Target, the XisI protein from Bacteroidota: MDKITQYQQIILALLQEYAAIKKTLTPGITSQLLIDRENHHYQLLSIGWHNNRFTYTIAFHFDIIDGKIWIQQNNTDALIADELVEKGVSREDIVLGFVPEKAREYSGYGMG

Starting binder, an antibody Fv: VH: QITLKESGPTLVKPTQTLTLTCTFSGFSLGNTNVFVSWIRQPPGKALEWLASIYNPEFTTYNPSLKSRLTVTKDTSKNQVVLTMTNMDPVDTATYYCARLDNDTFDYWGQGTLVTVSS VL: DIQMTQSPSSLSTSVGDRVTITCRASQDISNKLAWYQQKPGKAPKLLIYDASSLQSGVASRFSGSGSGTDFTFTISSLQPEDVATYFCQQYYSVLSTFGQGTKLEIK

Folding the sequences together gives this model.
């Protein structure tokens, strides 16, 4: 199994775990897993009405770019980069995409 | 409307651990180039940057204080928490949380004075 | 660490005067310098970023210039409400540092 296919499978499994957890928490709010397999865009979001408030929140957004997993959004308290490492992703293959480039060298992850 | 507010004890004894909470609204952590930082100002002295939290896995710390500082967040409460161990009278200062946007601090809390004394 | 040195440490002048404050960095920081105003008992307010860009909502009498190691902050015509301490911040490094401040008073 090539690295990109392995990383895709890890991302999808991780997002499905979080979607299942969120589904049980708030009535009226659903989770949507938005997947572009061809261009490697993977997103989990929450959407819907609860108590007269509309929710539209991106929990996670992952891209695979040049064999690396870019974390473009993490709106949770989860240590998602560590969870990727635990599932077999190399630290140098993880990029904290929303972190300014000059700060990434201090993260312990890849530079992009 | 963007707001930040610091809360926590105003008096601690030497060697105790300080815990301060920043409660914010009007923005989300992890949005592009918008983060939260802790800065302190001893009475009559220059501001000193303490830490910036980018996400739960990544916080930058002032190297001179790194062993004493921990910053965490609670997304459900829109809170960022500073923990500073082994407090000393020299740590007496006003502590601010501020929004870090494109490497500058564009919104600040009102600040909380923390006095470290027996 | 990048050290920021401000001059003067204090300044007393008259309403309507031109005020000039300087910051010098211990190394080249390009244009990665901001200026803040702090009134007594209040949090700092961002005035200028990237050495010369005026923050939204800030009066046009405030300006900044410089690049590299030498930076200047100017108030073109001092107003009574400008009594404050002014200080610079470098953000060229991840370890952001501040000048010690210039206390501005009116005669």
């Amino acid at each position: 199994m090539d690295k990109i296919t392995q990383y895709q499978q890890i991302i999808l499994a991780l997002l499905q775990e979080y979607a299942a957890i969120k589904k049980t928490l708030t009535p009226g709010i659903t989770s949507q897993l938005l997947i572009d397999r061809e261009n490697h865009h993977y997103q989990l979001l929450s959407i819907g009405w609860h108590n007269n408030r509309f929710t539209y929140t991106i929990a996670f957004h992952f891209d695979i770019i040049d064999g690396k997993i870019w974390i473009q959004q993490n709106n949770t308290d989860a240590l998602i980069a560590d969870e990727l490492v635990e599932k077999g992703v190399s630290r140098e293959d993880i990029v904290l995409g929303f972190v300014p480039e000059k700060a990434r060298e201090y993260s312990g992850y890849g530079m992009g | 409307q963007i707001t930040l507010k610091e809360s926590g004890p105003t008096l601690v004894k030497p060697t105790q651990t300080l815990t301060l909470t920043c409660t914010f609204s009007g923005f989300s952590l992890g949005n592009t180039n918008v983060f939260v930082s802790w800065i302190r100002q001893p009475p009559g002295k220059a501001l000193e940057w303490l830490a910036s939290i980018y996400n739960p896995e990544f916080t930058t710390y002032n190297p001179s204080l790194k062993s004493r500082l921990t910053v965490t967040k609670d997304t459900s409460k829109n809170q960022v928490v500073l923990t500073m161990t082994n407090m000393d009278p020299v740590d007496t200062a006003t502590y601010y949380c501020a929004r870090l946007d494109n490497d500058t601090f564009d919104y600040w809390g009102q600040g909380t004075l923390v006095t470290v004394s027996s | 660490d990048i050290q920021m040195t401000q001059s003067p440490s204090s300044l007393s002048t008259s309403v309507g005067d031109r005020v000039t404050i300087t910051c010098r960095a211990s190394q080249d920081i390009s244009n990665k310098l901001a200026w803040y105003q702090q009134k007594p008992g209040k949090a700092p307010k961002l005035l200028i970023y990237d050495a010369s860009s005026l923050q939204s909502g800030v009066a046009s009498r405030f300006s900044g210039s410089g690049s590299g190691t030498d930076f200047t902050f100017t108030i073109s015509s001092l107003q009574p409400e400008d009594v404050a301490t002014y200080f610079c911040q470098q953000y060229y490094s991840v370890l952001s540092t501040f000048g010690q401040g210039t206390k501005l008073e009116i005669k």

The site combines a largely hydrophobic stretch of the target (Leu96, Phe98, Val99, Pro100, Ala103 and Tyr106) with a more polar loop around Asn75 and Asp77, which leads into a helix at Ile80 and Ala81. In the starting binder, CDR-H2 spans both regions, while CDR-H3 and CDR-L3 meet target Lys102. Binder residues are labelled VH or VL and numbered sequentially along each chain.

All structures and binding outcomes here are computational estimates, and none has been measured. Each design is built on the best one so far, called the reference, and compared with it.

Q: What does VH Leu100 to Glu do to target engagement?

A: It probably weakens it. VH Leu100, in CDR-H3, has no consistent contact with the target, and the Glu variant cannot be placed reliably, so contacts do not explain the loss. A charge here may disturb the antibody's own packing. The starting design remains the reference.

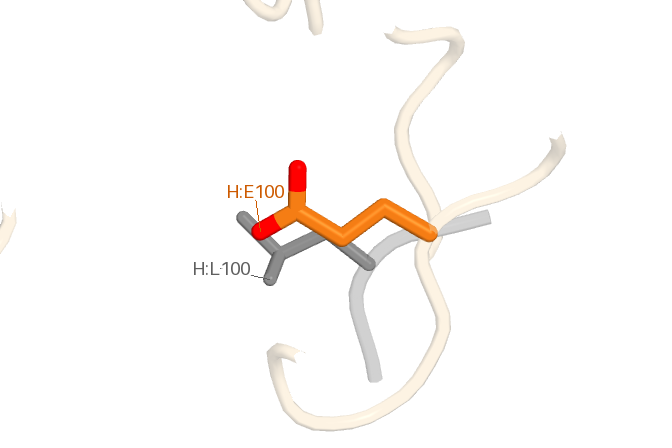
VH Leu100 to Glu, with the old side chain gray and the new one orange; target residues, blue in the close-ups, are too distant to appear here. In every panel, a dashed line is a polar contact in that particular model; some don't hold up in repeat predictions, and the text doesn't count them.

Q: Which direction does affinity move with VH Phe58 to Leu?

A: Upward, by prediction. In CDR-H2, VH Phe58 lies against target Leu96, Val99, Ala103, Tyr106 and Ser107. Leu keeps all of these except Ala103, which VH Tyr54 picks up. The smaller, branched side chain seems to fit this hydrophobic patch more comfortably than a rigid ring. This design becomes the reference.

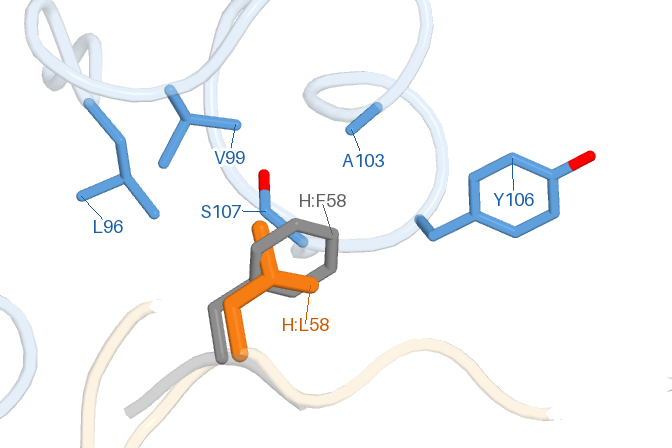
VH Phe58 to Leu, among target Leu96, Val99, Ala103, Tyr106 and Ser107.

Q: If VH Leu58 to Tyr is made, does binding suffer?

A: Yes, predicted binding suffers badly. Leu nestles among target Leu96, Val99, Tyr106 and Ser107, whereas the Tyr complex is too uncertain to interpret. Plausibly, Tyr restores the bulk of Phe and adds a hydroxyl that is costly to bury. Leu stays.

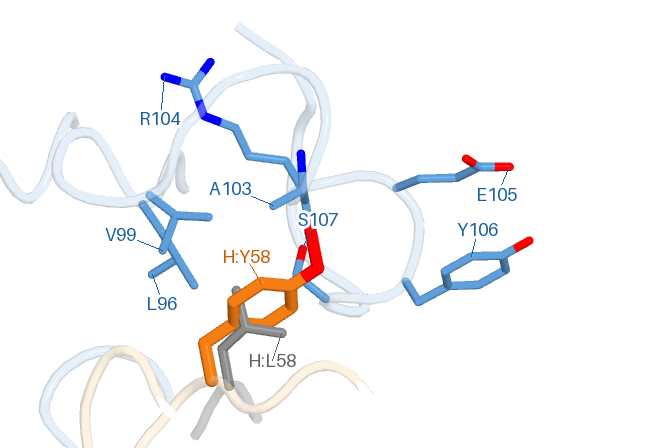
VH Leu58 to Tyr, with target Leu96, Val99 and Ala103 through Ser107.

Q: Do VH Gly30 to Ala and VH Thr60 to Ile together strengthen the binder's grip?

A: Yes, the modelled grip strengthens. VH Thr60, in CDR-H2, contacts only target Tyr106. Ile reaches target Ala103 too, and VL Leu95 now also meets Tyr106. In CDR-H1, VH Gly30 grazes target Gln73 and Asn75, and Ala grazes just Asn75. Better hydrophobic coverage of the helix is the likelier explanation, but neither mutation is tested alone. Both are carried forward.

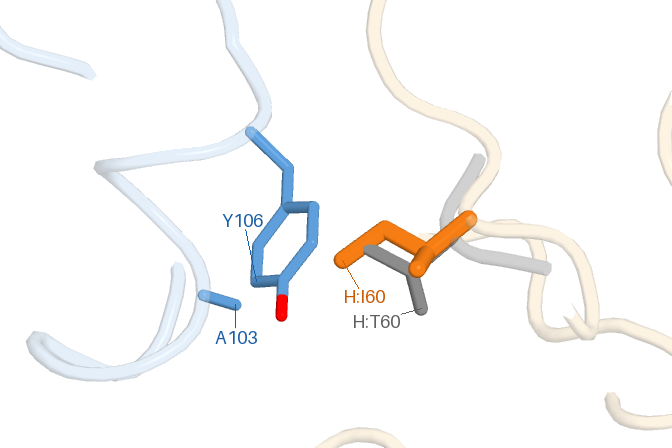
VH Thr60 to Ile, beside target Ala103 and Tyr106.

Q: Claim: the VH Ala30 to Ser variant binds better than the reference. Agree or disagree?

A: Disagree; it is predicted to be about equal. Where Ala only brushes target Asn75, Ser rests against it and forms a backbone hydrogen bond. At the rim of an interface, such a bond may do little more than replace one with water. The reference keeps Ala.

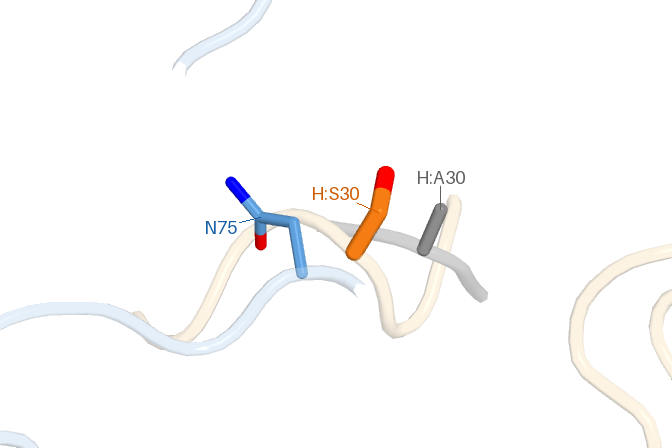
VH Ala30 to Ser, beside target Asn75.

Q: Is VH Pro56 to Asn something I'd regret ordering, binding-wise?

A: No, it is expected to improve binding. VH Pro56, in CDR-H2, leans on target Asp77 and Leu79 but cannot donate a hydrogen bond. Asn trades that packing for a hydrogen bond to the Asp77 backbone, and neighbouring VH Glu57 gains packing against target Ile80. A neutral donor appears to suit this loop. The mutation joins the reference.

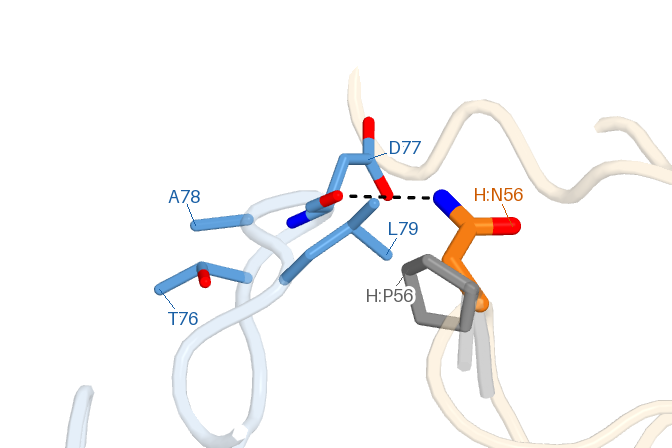
VH Pro56 to Asn, with target Thr76, Asp77, Ala78 and Leu79.

Q: What follows for target engagement from VH Ala30 to Leu plus VL Tyr91 to Phe?

A: Probably no change. Ala's faint contacts with target Thr57 and Asn75 disappear with Leu. VL residue 91, in CDR-L3, hydrogen-bonds to target Lys102 through its backbone, so the bond survives removal of the hydroxyl. VL Tyr92 adds another backbone bond to that lysine, without evident net benefit. Neither mutation is kept.

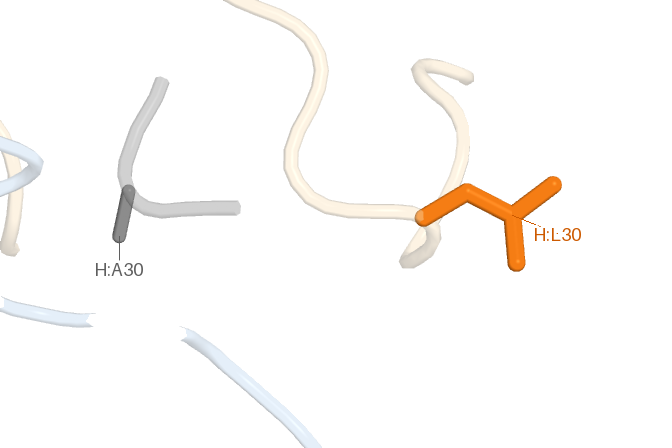
VH Ala30 to Leu, with the old binder laid onto the new pose and no target residue near enough to draw.

Q: Which way does affinity go with VH Tyr54 to Thr?

A: Sharply downward, in the prediction. The Tyr ring in CDR-H2 covers target Val99, Pro100 and Ala103, while Thr only skims target Phe98. VH Phe35, Ile60 and Thr75 also lose packing contacts. New contacts, including a salt bridge from VH Lys73 to target Asp77, do not compensate, which suggests that the broad ring helps seat the whole interface. Tyr stays.

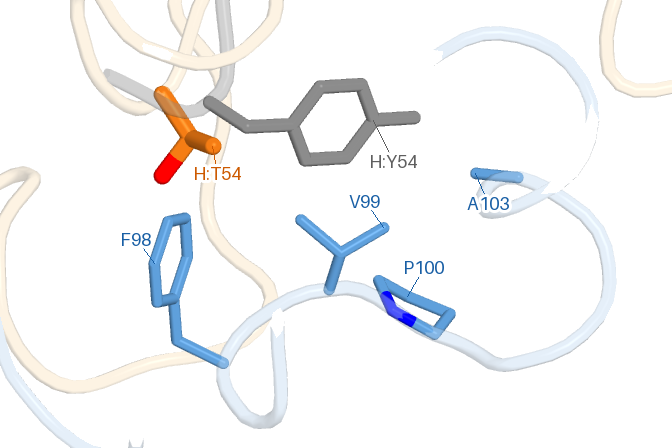
VH Tyr54 to Thr, with target Phe98, Val99, Pro100 and Ala103.

Q: If VH Tyr54 to Ile and VH Leu58 to Arg are made together, does binding suffer?

A: Yes, computed binding suffers greatly. The two original side chains cover target Val99, Pro100, Ala103, Tyr106 and Ser107, and the variant gives no trustworthy arrangement to compare. Losing a ring and bringing a charge to a hydrophobic patch could both hurt, but their shares cannot be separated. The reference stands.

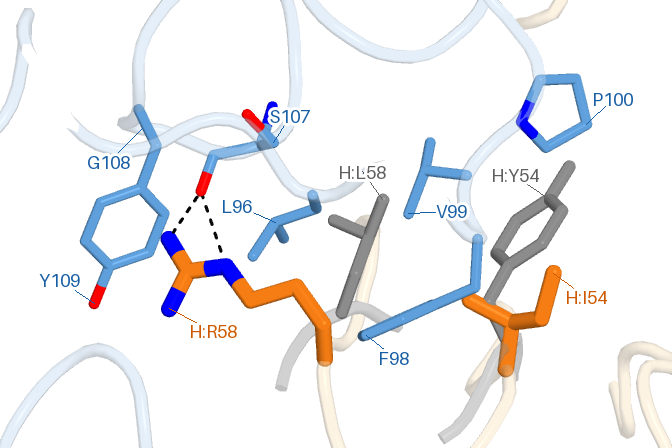
VH Tyr54 to Ile and VH Leu58 to Arg, with target residues including Leu96, Phe98, Val99, Pro100 and Ser107.

Q: Does VH Thr32 to Gly tighten the hold on the target?

A: No, predicted binding stays roughly where it is. VH Thr32, in CDR-H1, hardly reaches target Asn75, and Gly forms a backbone hydrogen bond to it. Added flexibility may offset the bond, or, as with VH Ser30, bonding to this asparagine may be worth little. Thr is retained.

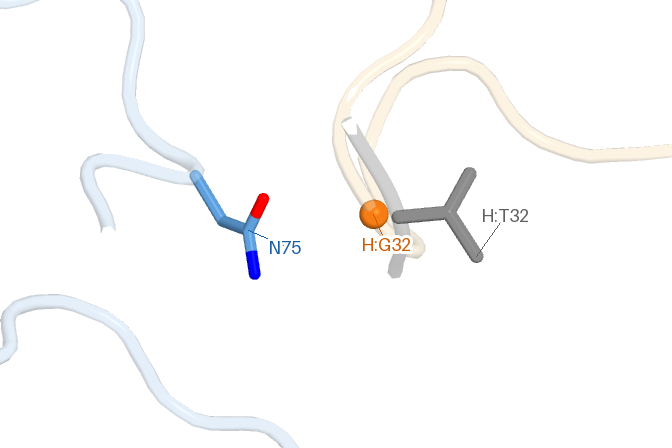
VH Thr32 to Gly, beside target Asn75.

Q: Claim: VH Asn56 to Asp makes a better binder than the reference. Agree or disagree?

A: Disagree; it is predicted to bind worse. Asp has nearly the shape of Asn, but the hydrogen bond to the backbone of target Asp77 gives way to a negative charge near that acidic residue. VH Thr75 also loses its backbone bond to Asp77, and VH Phe35 and Glu57 lose some packing. Repulsion and lost bonds likely outweigh new contacts from VH Thr32 to target Gln73 and Asn74. Asn stays.

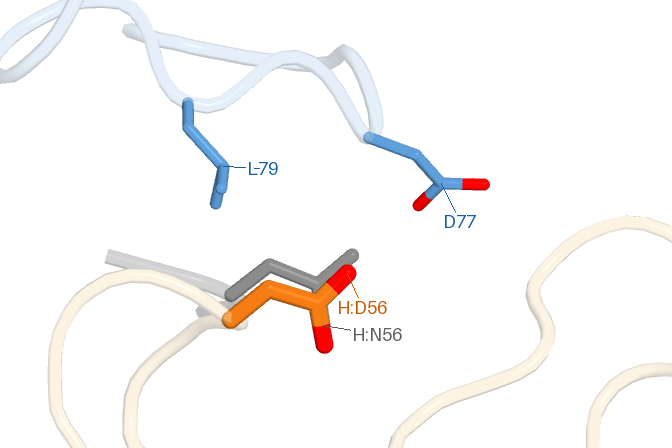
VH Asn56 to Asp, with target Asp77 and Leu79.

Q: Would I regret ordering VH Leu58 to Gly?

A: Probably; modelled binding gets much worse. Leu presses against target Val99, Ala103, Tyr106 and Ser107, whereas Gly makes only glancing contact with Leu96, Phe98 and Val99. VH Phe35 comes off target Phe98 and Pro100. VH Glu57 loses its bond to target Asn74 and bonds to the backbone of target Asp82, near a like charge. Alongside Phe and Tyr, this suggests a space that needs filling but is best filled by a medium-sized side chain. Leu stays.

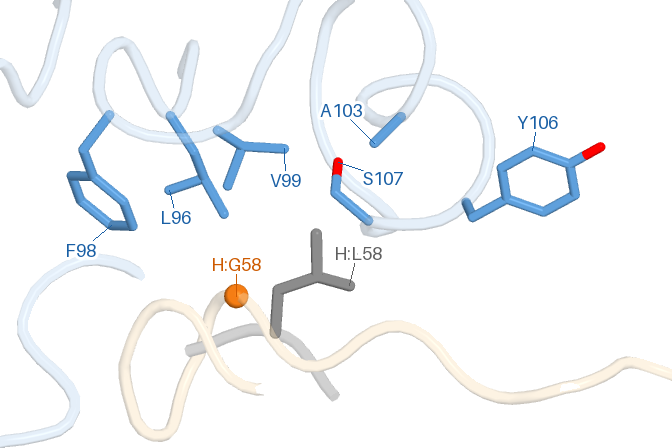
VH Leu58 to Gly, with target Leu96, Phe98, Val99, Ala103, Tyr106 and Ser107.

Q: How does target engagement respond to VH Ala30 to Lys with VH Asn56 to Glu?

A: It probably weakens. Lys, like Ala, scarcely meets target Asn75. Glu gives up the bond to the backbone of target Asp77 and sets a like charge nearby. VH Thr75 loses contacts with that aspartate, and VH Glu57 loses packing against target Ile80. The resemblance to VH Asp56 points to repulsion, although a contribution from Lys cannot be excluded. Both mutations are dropped.

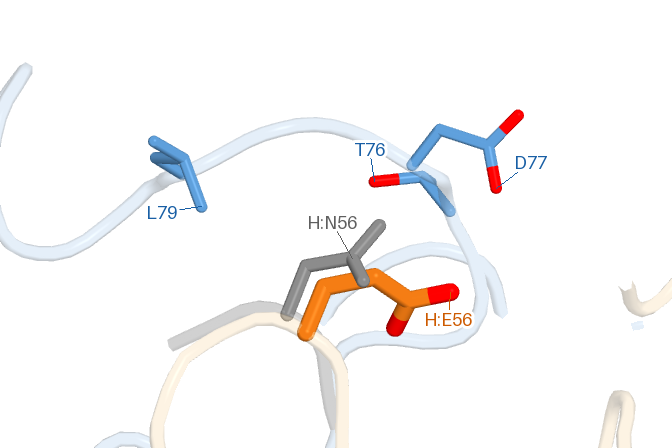
VH Asn56 to Glu, with target Thr76, Asp77 and Leu79.

Q: Where does affinity move with VH Ile60 to Phe?

A: Far downward, as computed. Both side chains contact target Ala103 and Tyr106, so the difference shows up among the neighbours. VH Leu58 and VL Leu95 both lose Tyr106, and VH Phe35 loses target Pro100. The larger ring may prop the surfaces apart, keeping its own contacts at the expense of others. The reference keeps Ile.

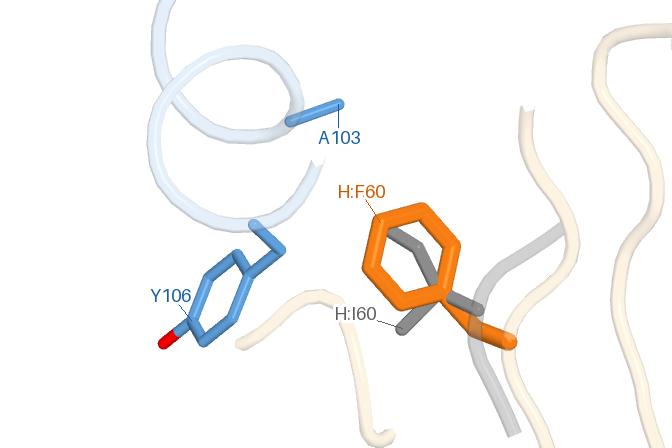
VH Ile60 to Phe, beside target Ala103 and Tyr106.

Q: Does binding suffer if VH Ala30 to Leu is combined with VH Glu57 to Asn?

A: Yes, it is expected to suffer severely. VH Glu57, in CDR-H2, lies along target Leu79, Ile80, Ala81 and Phe98, and hydrogen-bonds to Asn74 and the backbone of Ile80 and Ala81. A carboxylate suits the start of a helix, where backbone NH groups lack partners. The shorter, neutral Asn keeps only Leu79, and VH Asn56 loses its bond to target Asp77. VH Leu30 and Asn31 gain contacts with target Asn75. Since VH Leu30 is tolerated in an earlier pairing, losing Glu is the likelier cause, though it is not isolated. Neither mutation is adopted.

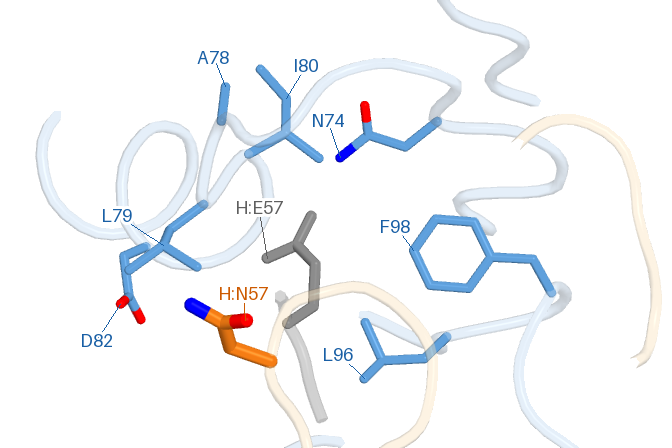
VH Glu57 to Asn, with target residues including Asn74, Leu79, Ile80 and Phe98.

Q: Do VH Phe35 to Glu and VH Leu58 to Phe strengthen the grip?

A: No, the predicted grip is much weaker. VH Phe35, in CDR-H1, sits against target Phe98 and Pro100, while Glu finds no lasting contact. VH Phe58 still covers its patch, but VH Tyr54 loses target Ala103. Phe already ranks below Leu at that position, and replacing the VH Phe35 ring with a charge plausibly adds to the cost. The reference is unchanged.

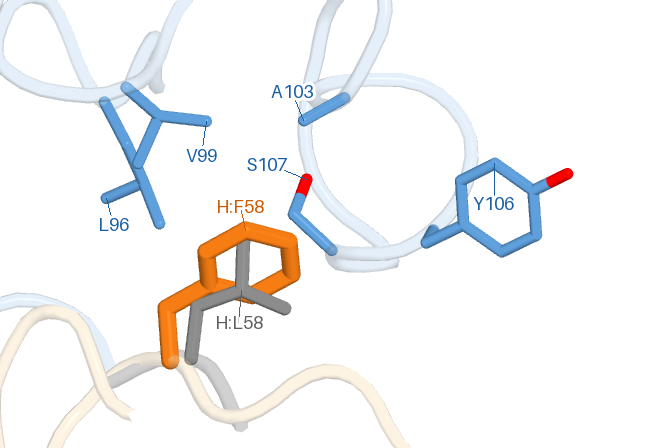
VH Leu58 to Phe, among target Leu96, Val99, Ala103, Tyr106 and Ser107.

Q: Claim: VH Asn55 to Ser with VH Glu57 to Asn beats the reference. Agree or disagree?

A: Disagree; it is predicted to bind far worse. Ser preserves the contact of VH Asn55 with target Phe98, but VH Asn57 again touches only target Leu79, without the bonds to Asn74, Ile80 and Ala81. VH Thr32 gains packing against target Asn74, apparently too little to compensate. Two large losses sharing one mutation implicate the missing glutamate, although neither tests it alone. Both mutations are set aside.

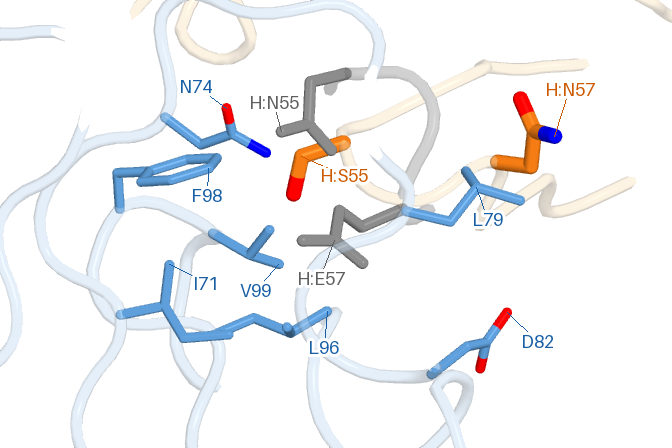
VH Asn55 to Ser and VH Glu57 to Asn, with target residues including Asn74, Leu79 and Phe98.

The best design overall carries VH Gly30 to Ala, Pro56 to Asn, Phe58 to Leu and Thr60 to Ile. It is predicted to bind far better than the start, and its interface is modelled with confidence.

Its sequence: VH: QITLKESGPTLVKPTQTLTLTCTFSGFSLANTNVFVSWIRQPPGKALEWLASIYNNELTIYNPSLKSRLTVTKDTSKNQVVLTMTNMDPVDTATYYCARLDNDTFDYWGQGTLVTVSS VL: DIQMTQSPSSLSTSVGDRVTITCRASQDISNKLAWYQQKPGKAPKLLIYDASSLQSGVASRFSGSGSGTDFTFTISSLQPEDVATYFCQQYYSVLSTFGQGTKLEIK

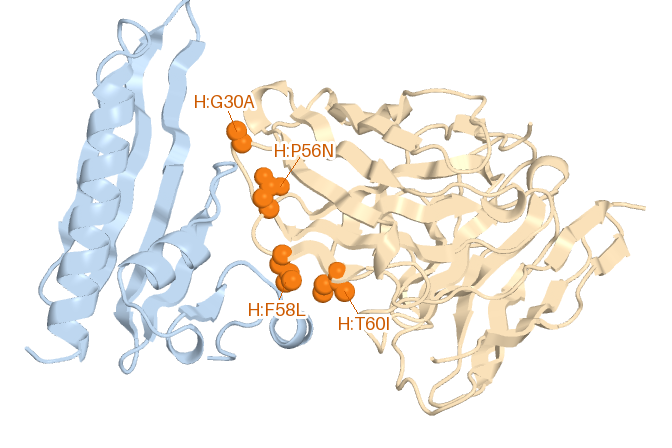
The whole final complex, with the target pale blue, the binder pale orange and the side chains that differ from the start as orange spheres.

The predictions favor a binder whose CDR-H2 covers the target's hydrophobic stretch with well-sized side chains. That means an aromatic ring at VH 54 over target Val99, Pro100 and Ala103, Leu at VH 58 between target Val99 and Tyr106, and Ile at VH 60 against target Ala103 and Tyr106. VH Phe35, VL Val94 and VL Leu95 extend this coverage, while VH Asp103 and the VL Tyr91 backbone hold target Lys102.

On the polar side, they favor a neutral hydrogen-bond donor, Asn, at VH 56 for the backbone of target Asp77, and the long carboxylate of Glu at VH 57 for target Asn74 and the backbone of Ile80 and Ala81. Extra bonds from VH 30 or 32 to target Asn75 bring no clear predicted gain.

They disfavor acids at VH 56 or 100, a small side chain at VH 54, rings or Gly at VH 58, and Phe at VH 60. On the evidence of paired mutations only, they also disfavor Asn at VH 57 and charges at VH 35 or 58.